# Reshaping a nanobody's interface with a patatin family protein

The surface this nanobody covered, on a bacterial patatin family protein, centred on a β-strand with backbone groups free to form hydrogen bonds. Around it, helices and loops presented a mix of aromatic and charged side chains.

Target sequence: MNKVGLVLEGGGMRGLYTGGVLDFFLDKGLLFQDIIGVSAGACNAVSYISRQRGRNFKVNTDYVGDKRYLSFEGMIKRGSIFGMDFLFEEIPDKLVPFDYETYYNSNMHLTIVVTNCETGEPEYLDGGHKSLVNRYLRASSSIPMFAPIVEIEGKKYLDGGTADSIPIQFSKERGNTKQIVVVTRNEGY

Starting nanobody: QVQLQESGGGLVQAGGSLRLSCTYSGQDLSNVAMGWFRQAPGKERETVATISGYNGRAQYADAVKGRFTISRDNAKDTVYLEMNSLKPEDTAVYYCASGRGTWRPKSFSNWGQGTQVTVSS

Computed backbone of the complex, before any changes:
């Protein structure tokens, strides 16, 4: 039996390409069971797992001009150019509701990649933690110099792309014999 | 504070079976990832099997696939490792762990003391 790992690179602040690819997978009924996401890739994955076609597009485009989402004023007030509370609390809870029930009842497993600030090594977080998944997504997306580090249970984390931007080796270690990799870098990487 | 206690280790002949148990207390871990890890003398701790915080989805190292089964009984606050067709290479201290992570030992934060499994040829 071939096991396929879906590997989603972070790269790019909006992640529109990855969101479109995942919506296409939903349209075709392609439901990958083992998903490893980094930064924006992990954020896009949660809508795919919750089966909310089109949600990634709304999250990535409807608020791009909103000061709560991205602003220099936010860097002064919050220590972050990105509005992390807006992105990971207001949007999923109010503005573009996230279907937590469908997500947690899914047969699809998400691994969220972060970088441990103390060791510089990657850590692979279980996206099934019902109380912490949004905090894991926040940590995975906390790009150095653009967003603050995130502390979770005594450990300090930042964006997973620093330590493992395309976690193919992790996918292989879990027994996936094939990998589908969605990259967001410019050509020539 | 989470406490993890392994049991069920011992000496067994090659081809034999053992069932390891890991009881936990101090927190509800029903939706938290757990796993079994092992460390042979002079070697790094390695992953044997993990079980997700989702619907109990399990993943196995290639070396144990088809021989070992991880399972969880939330009513008893216990995670099991059923080990069949044991080989001398399976000799190690076996650790139970829980935490935020999956698969790699460094991604888990709470560890038991370990139980010795020795497989004689």
């Amino acid at each position: 039996m071939n096991k396929v790992g879906l590997v989603l690179e972070g790269g790019g602040m909006r992640g529109l390409y990855t969101g479109g690819v995942l919506d296409f997978f939903l349209d075709k009924g392609l439901l990958f069971q083992d998903i490893i996401g980094v930064s924006a890739g992990a954020c896009n994955a949660v809508s795919y797992i919750s089966r909310q076609r089109g949600r990634n597009f709304k999250v990535n485009t409807d608020y791009v001009g909103d000061k709560r989402y991205l602003s220099f004023e936010g860097m002064i007030k919050r220590g972050s150019i990105f509005g992390m509370d807006f992105l990971f609390e207001e949007i999923p809870d109010k503005l573009v509701p996230f279907d937590y029930e469908t997500y947690y009842n899914s047969n699809m497993h998400l691994t969220i990649v972060v970088t441990n600030c103390e060791t510089g090594e990657p850590e692979y977080l279980d996206g099934g933690h019902k109380s912490l998944v949004n905090r894991y997504l926040r940590a995975s997306s906390s790009i150095p110099m653009f967003a603050p580090i995130v502390e979770i249970e005594g450990k300090k984390y930042l964006d997973g792309g620093t330590a493992d931007s395309i976690p193919i080796q992790f996918s292989k270690e879990r027994g996936n014999t094939k990998q589908i990799v969605v990259v967001t870098r410019n050509e020539g990487y | 504070q989470v406490q993890l206690q392994e049991s069920g280790g011992g000496l067994v002949q090659a081809g034999g079976s053992l069932r390891l148990s890991c009881t936990y207390s101090g927190q509800d871990l029903s939706n938290v990832a757990m796993g079994w890890f092992r460390q042979a003398p002079g070697k790094e701790r390695e992953t044997v099997a993990t079980i997700s915080g989702y619907n109990g989805r399990a993943q196995y190292a290639d070396a144990v696939k088809g021989r070992f089964t991880i399972s969880r009984d939330n009513a008893k606050d216990t995670v099991y490792l059923e080990m069949n067709s044991l080989k001398p290479e399976d000799t190690a201290v076996y650790y139970c762990a829980s935490g935020r992570g999956t698969w790699r030992p460094k991604s888990f934060s709470n560890w038991g003391q370990g139980t010795q499994v020795t497989v004689s040829s």

Numbering is sequential along each chain, with no antibody scheme applied. The target's strand carried Tyr124 and Asp126, and a nearby helix held Phe170, Glu173 and Arg174. Every mutation was made in the binder, starting from the running best. All structures and binding outcomes here were computed, not measured.

## Candidate 1: R104F+S107R

Binder Arg104 lay against target Tyr124 and Phe170 and formed a salt bridge with Glu173, while binder Ser107 hydrogen-bonded to Tyr124's backbone. The predicted consequence of replacing both was a large loss in binding. The variant could not be placed reliably, leaving the cause unresolved.

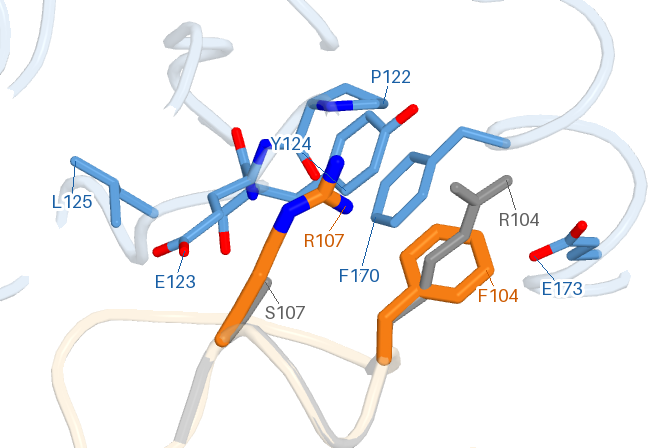
R104F+S107R laid onto the earlier pose near target Tyr124, Phe170 and Glu173, with old side chains gray, new ones orange and target residues blue. Throughout, dashed lines are the polar contacts of just the one model drawn; only those that persist from model to model count as bonds in the text.

## Candidate 2: N31V+S52N

Binder Asn31 rested on target Lys130, and binder Ser52 hydrogen-bonded to target His109 and Asp126. Predicted binding with N31V+S52N worsened sharply. No dependable complex emerged. Asparagine may have been too large for serine's place, but that mutation was never tested alone.

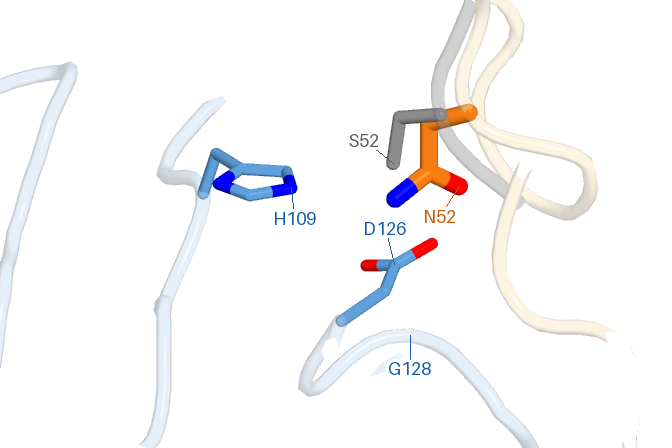
S52N superimposed on the earlier pose beside target His109, Asp126 and Gly128.

## Candidate 3: S52L+G53L+G101D

Binder Ser52 and the Gly53 backbone both bonded to target Asp126, while binder Gly101 only grazed the central strand. S52L+G53L+G101D greatly weakened predicted binding. With no trustworthy structure, crowding and charge repulsion around Asp126 remained plausible guesses.

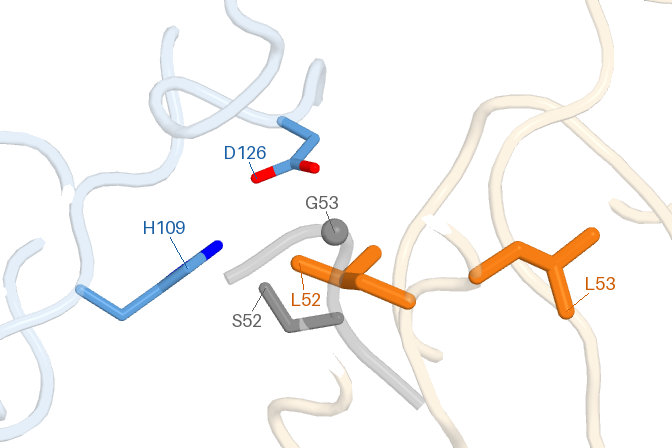
S52L+G53L beside target His109 and Asp126.

## Candidate 4: S107D

Binder Ser107 hydrogen-bonded to the backbone of target Tyr124. Introducing S107D increased predicted affinity, and this candidate became the running best.

The aspartate's own contacts did not explain the gain, since it sat near the like charge of target Glu123. The interface may have settled differently: binder Arg57 and Thr102 gained packing against target His109, although some contacts with target Gln33 and Tyr124 disappeared.

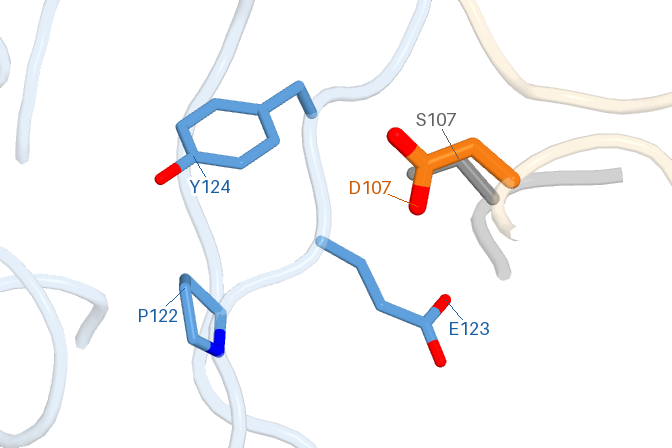
S107D beside target Pro122, Glu123 and Tyr124.

## Candidate 5: R104I+D107Q

Binder Arg104 now bonded to target Pro122's backbone while lying against Tyr124 and Phe170, and binder Asp107 neighboured target Glu123. The R104I+D107Q variant was expected to bind far more weakly than the running best. Its placement was uncertain, but isoleucine, like phenylalanine earlier, may have lacked arginine's combination of reach and a polar tip.

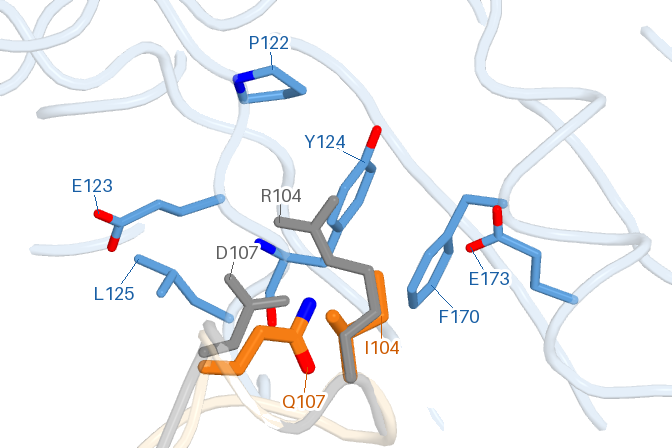
R104I+D107Q laid onto the earlier pose near target Glu123, Tyr124 and Phe170.

## Candidate 6: N31D

Binder Asn31 touched target Lys130. Variant N31D was predicted to roughly preserve affinity, and the running best stayed unchanged. Aspartate kept the same packing without forming a salt bridge, suggesting that its charge added little.

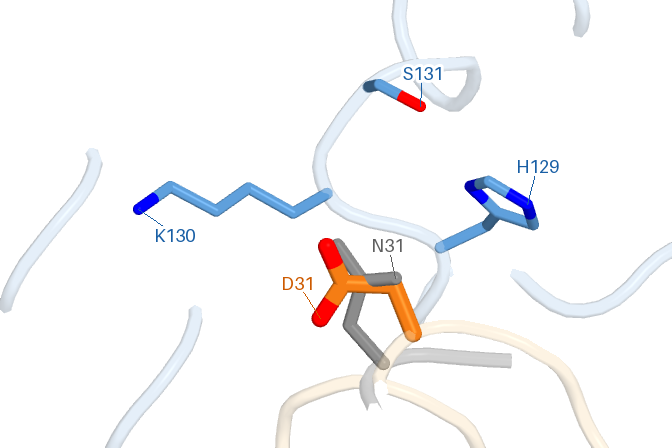
N31D beside target His129, Lys130 and Ser131.

## Candidate 7: G53T

Binder Gly53 held target Asp126 through a backbone hydrogen bond. For complex formation, the computed result of G53T was a loss.

Threonine kept that bond, added another to Asp126 and touched target His129, but binder Ala33 lost its packing against Asp126. The branched side chain may have disturbed a close fit that extra contacts could not repay.

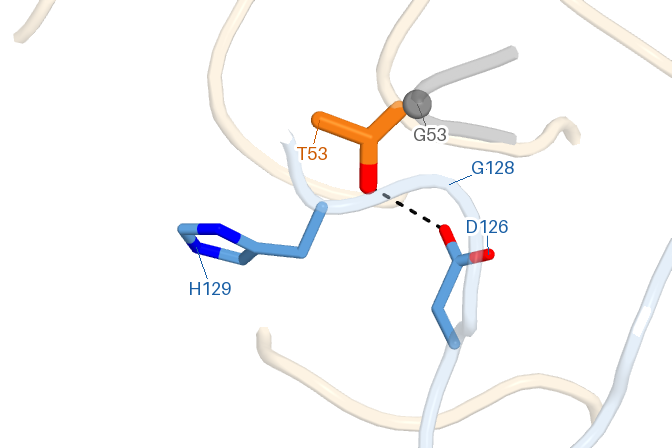
G53T beside target Asp126, Gly128 and His129.

## Candidate 8: N31D+Y54S+R100L

Binder Asn31 touched target Lys130, and binder Tyr54 nestled among target Tyr103, Tyr104, His109, Gly127 and Gly128. Binder Arg100 formed a salt bridge with target Glu153 but also lay near Lys155. Modelled binding with N31D+Y54S+R100L improved, and all three were carried forward.

Asp31 packed as before, and Ser54 made a backbone-to-backbone bond with target Gly128. Leu100 gave up the salt bridge while retaining a backbone bond to target Asp126 and packing against Tyr136. A closer backbone fit or relief of charge repulsion may have helped, but the effects were not separated.

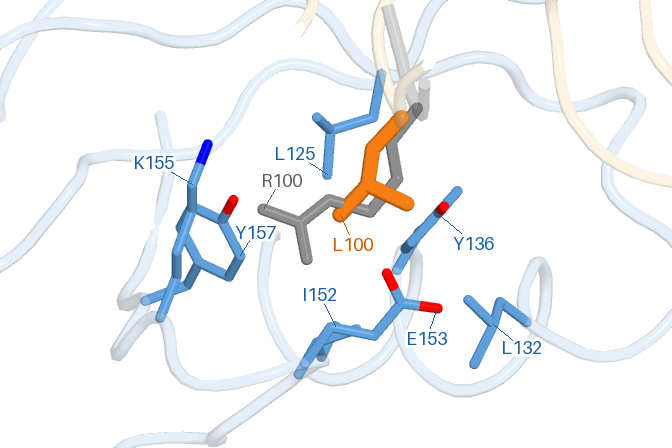
R100L among target Tyr136, Glu153, Lys155 and Tyr157.

## Candidate 9: G53A+L100Y+D107G

Binder Gly53 and Leu100 bonded through their backbones to target Asp126, Leu100 also touched target Tyr136, and binder Asp107 sat near target Glu123. G53A+L100Y+D107G weakened predicted binding.

Both backbone bonds survived, but Tyr100 traded Tyr136 for target His129, Leu132 and Glu153, and Gly107 made no lasting contact. Any of the three mutations could have contributed.

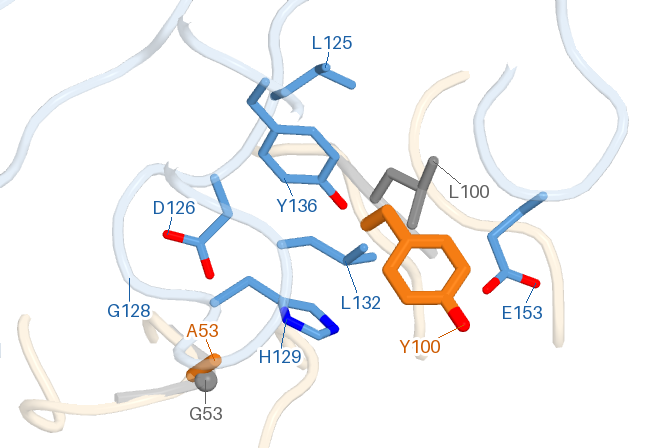
L100Y+G53A near target Asp126, His129, Leu132 and Tyr136.

## Candidate 10: R57F+L100H

Binder Arg57 contacted target Gln33, Asn107 and His109, close to the target's positively charged Arg174. Binder Leu100 leaned on target Tyr136. Introducing R57F+L100H raised computed affinity, giving a new running best.

Phe57 packed against Gln33 and His109 without the repulsive charge. His100 kept leucine's contacts and added hydrogen bonds to target Tyr136 and Glu153, while binder Gln59 gained one to target Asp34. Either mutation, or both, could have accounted for the improvement.

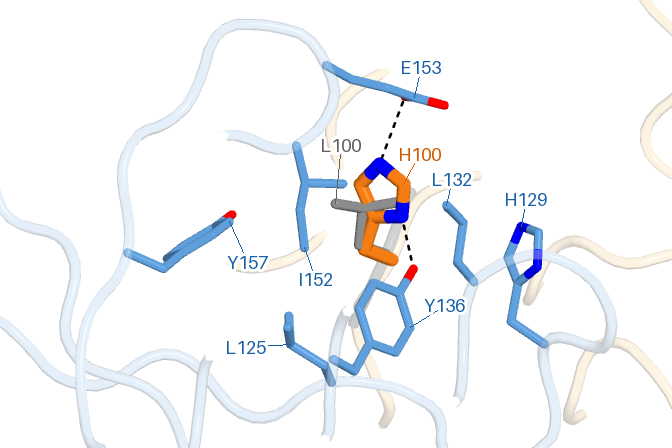
L100H among target Leu132, Tyr136 and Glu153.

## Candidate 11: T102V

Binder Thr102 sat against target His109, Thr111 and the central strand, pairing backbones with Tyr124 and hydrogen-bonding to Arg174. For T102V, expected binding was about on par with the running best's, so threonine stayed.

Valine kept the backbone pairing and exchanged the hydroxyl's bonds for packing against target Tyr124 and Phe170, apparently an even trade between similarly shaped residues.

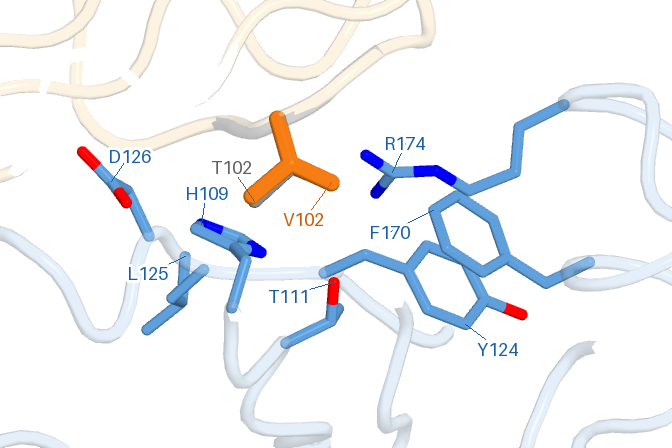
T102V among target His109, Thr111, Tyr124 and Phe170.

## Candidate 12: S54N

Binder Ser54 touched target Tyr104 and Lys130 and bonded to Gly128. Variant S54N came out as roughly affinity-preserving in the prediction and was not kept. Asparagine retained only the backbone bond to Gly128, suggesting that serine's other contacts mattered little.

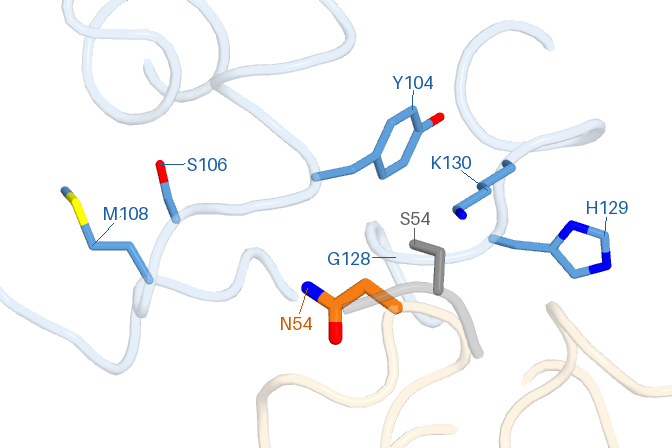
S54N beside target Tyr104, Gly128 and Lys130.

## Candidate 13: N55Y+W103E

Binder Asn55 touched target Tyr104, while binder Trp103 lay across target Phe170 and Arg174. The modelled consequence of N55Y+W103E was a large loss in binding.

Tyr55 filled the site that binder Tyr54 had once occupied, and binder Ser52 lost its bond to target Asp126. Glu103 touched only Arg174. Losing aromatic cover over the helix probably hurt, though the added tyrosine may have too.

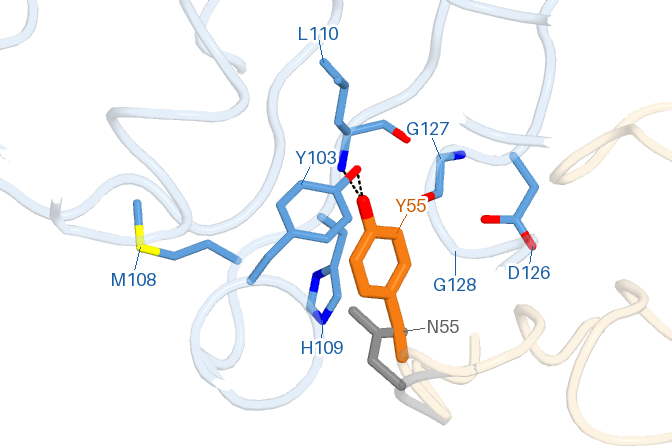
N55Y beside target Tyr103, His109, Gly127 and Gly128.

## Candidate 14: G101L+R104Q

Binder Gly101 skimmed the central strand, and binder Arg104 rested on target Tyr124 and Phe170. Predicted binding with G101L+R104Q became much worse.

Leu101 pressed against the strand, while binder Thr102 lost its backbone pairing with Tyr124 and its packing against target His109 and Thr111. Gln104 bonded to target Glu173 but left both aromatic rings. Leucine may have wedged the loop away, compounding the loss of arginine.

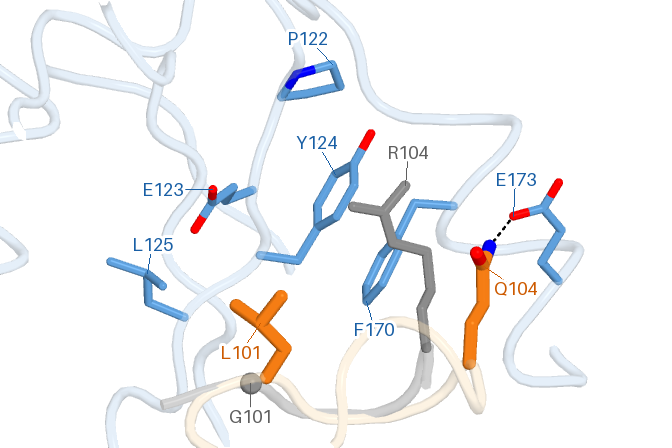
G101L+R104Q near target Glu123, Tyr124, Phe170 and Glu173.

## Candidate 15: D31Y+G101M+R104A

Binder Asp31 touched target Lys130, while binder Gly101 and Arg104 lay along the strand around target Tyr124. D31Y+G101M+R104A severely weakened computed binding. No reliable pose was available to explain it, although enlarging position 101 while shortening 104 echoed the previous candidate.

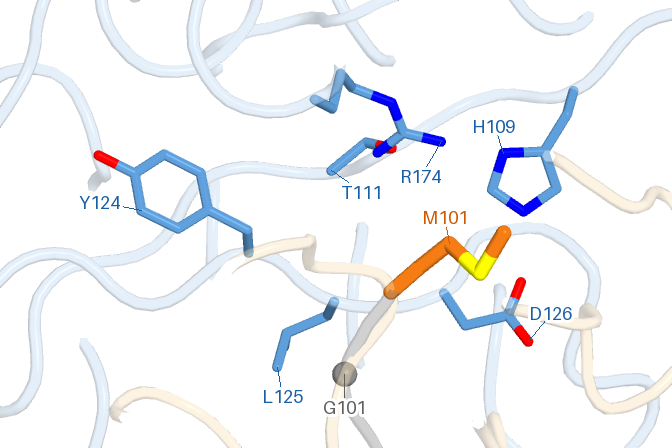
G101M beside target Tyr124, Leu125 and Asp126.

## The final design

Candidate 10 was the overall best. It differed from the starting nanobody by N31D+Y54S+R57F+R100H+S107D and was predicted to bind far better, with a confidently modelled interface.

Final sequence: QVQLQESGGGLVQAGGSLRLSCTYSGQDLSDVAMGWFRQAPGKERETVATISGSNGFAQYADAVKGRFTISRDNAKDTVYLEMNSLKPEDTAVYYCASGHGTWRPKDFSNWGQGTQVTVSS

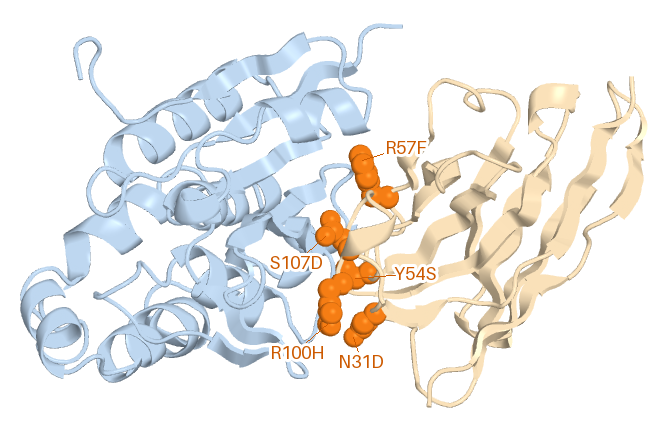
The final complex, with the target pale blue, the binder pale orange and side chains that differ from the start as orange spheres.

## What this target wants from a binder

The predictions favored a binder whose backbone lay close to the central strand, with binder positions 53 and 100 bonding to target Asp126 and position 102 pairing with target Tyr124. That fit went with glycine at 53 and 101, serine at 52, and threonine or valine at 102. Beside it, the better designs kept binder Trp103 and Arg104 against target Phe170.

Around this core, the predictions favored a small polar residue at binder position 54, phenylalanine at 57 near target His109, and histidine at 100 reaching target Tyr136 and Glu153, though these gains came in combinations. Aspartate at 107 helped on its own, for unclear reasons, and position 31 accepted asparagine or aspartate.

The predictions argued against enlarging binder positions 52, 53 or 101 and against replacing Trp103 or Arg104. Among those changes only G53T was tested alone, but every candidate carrying one was predicted to bind more weakly.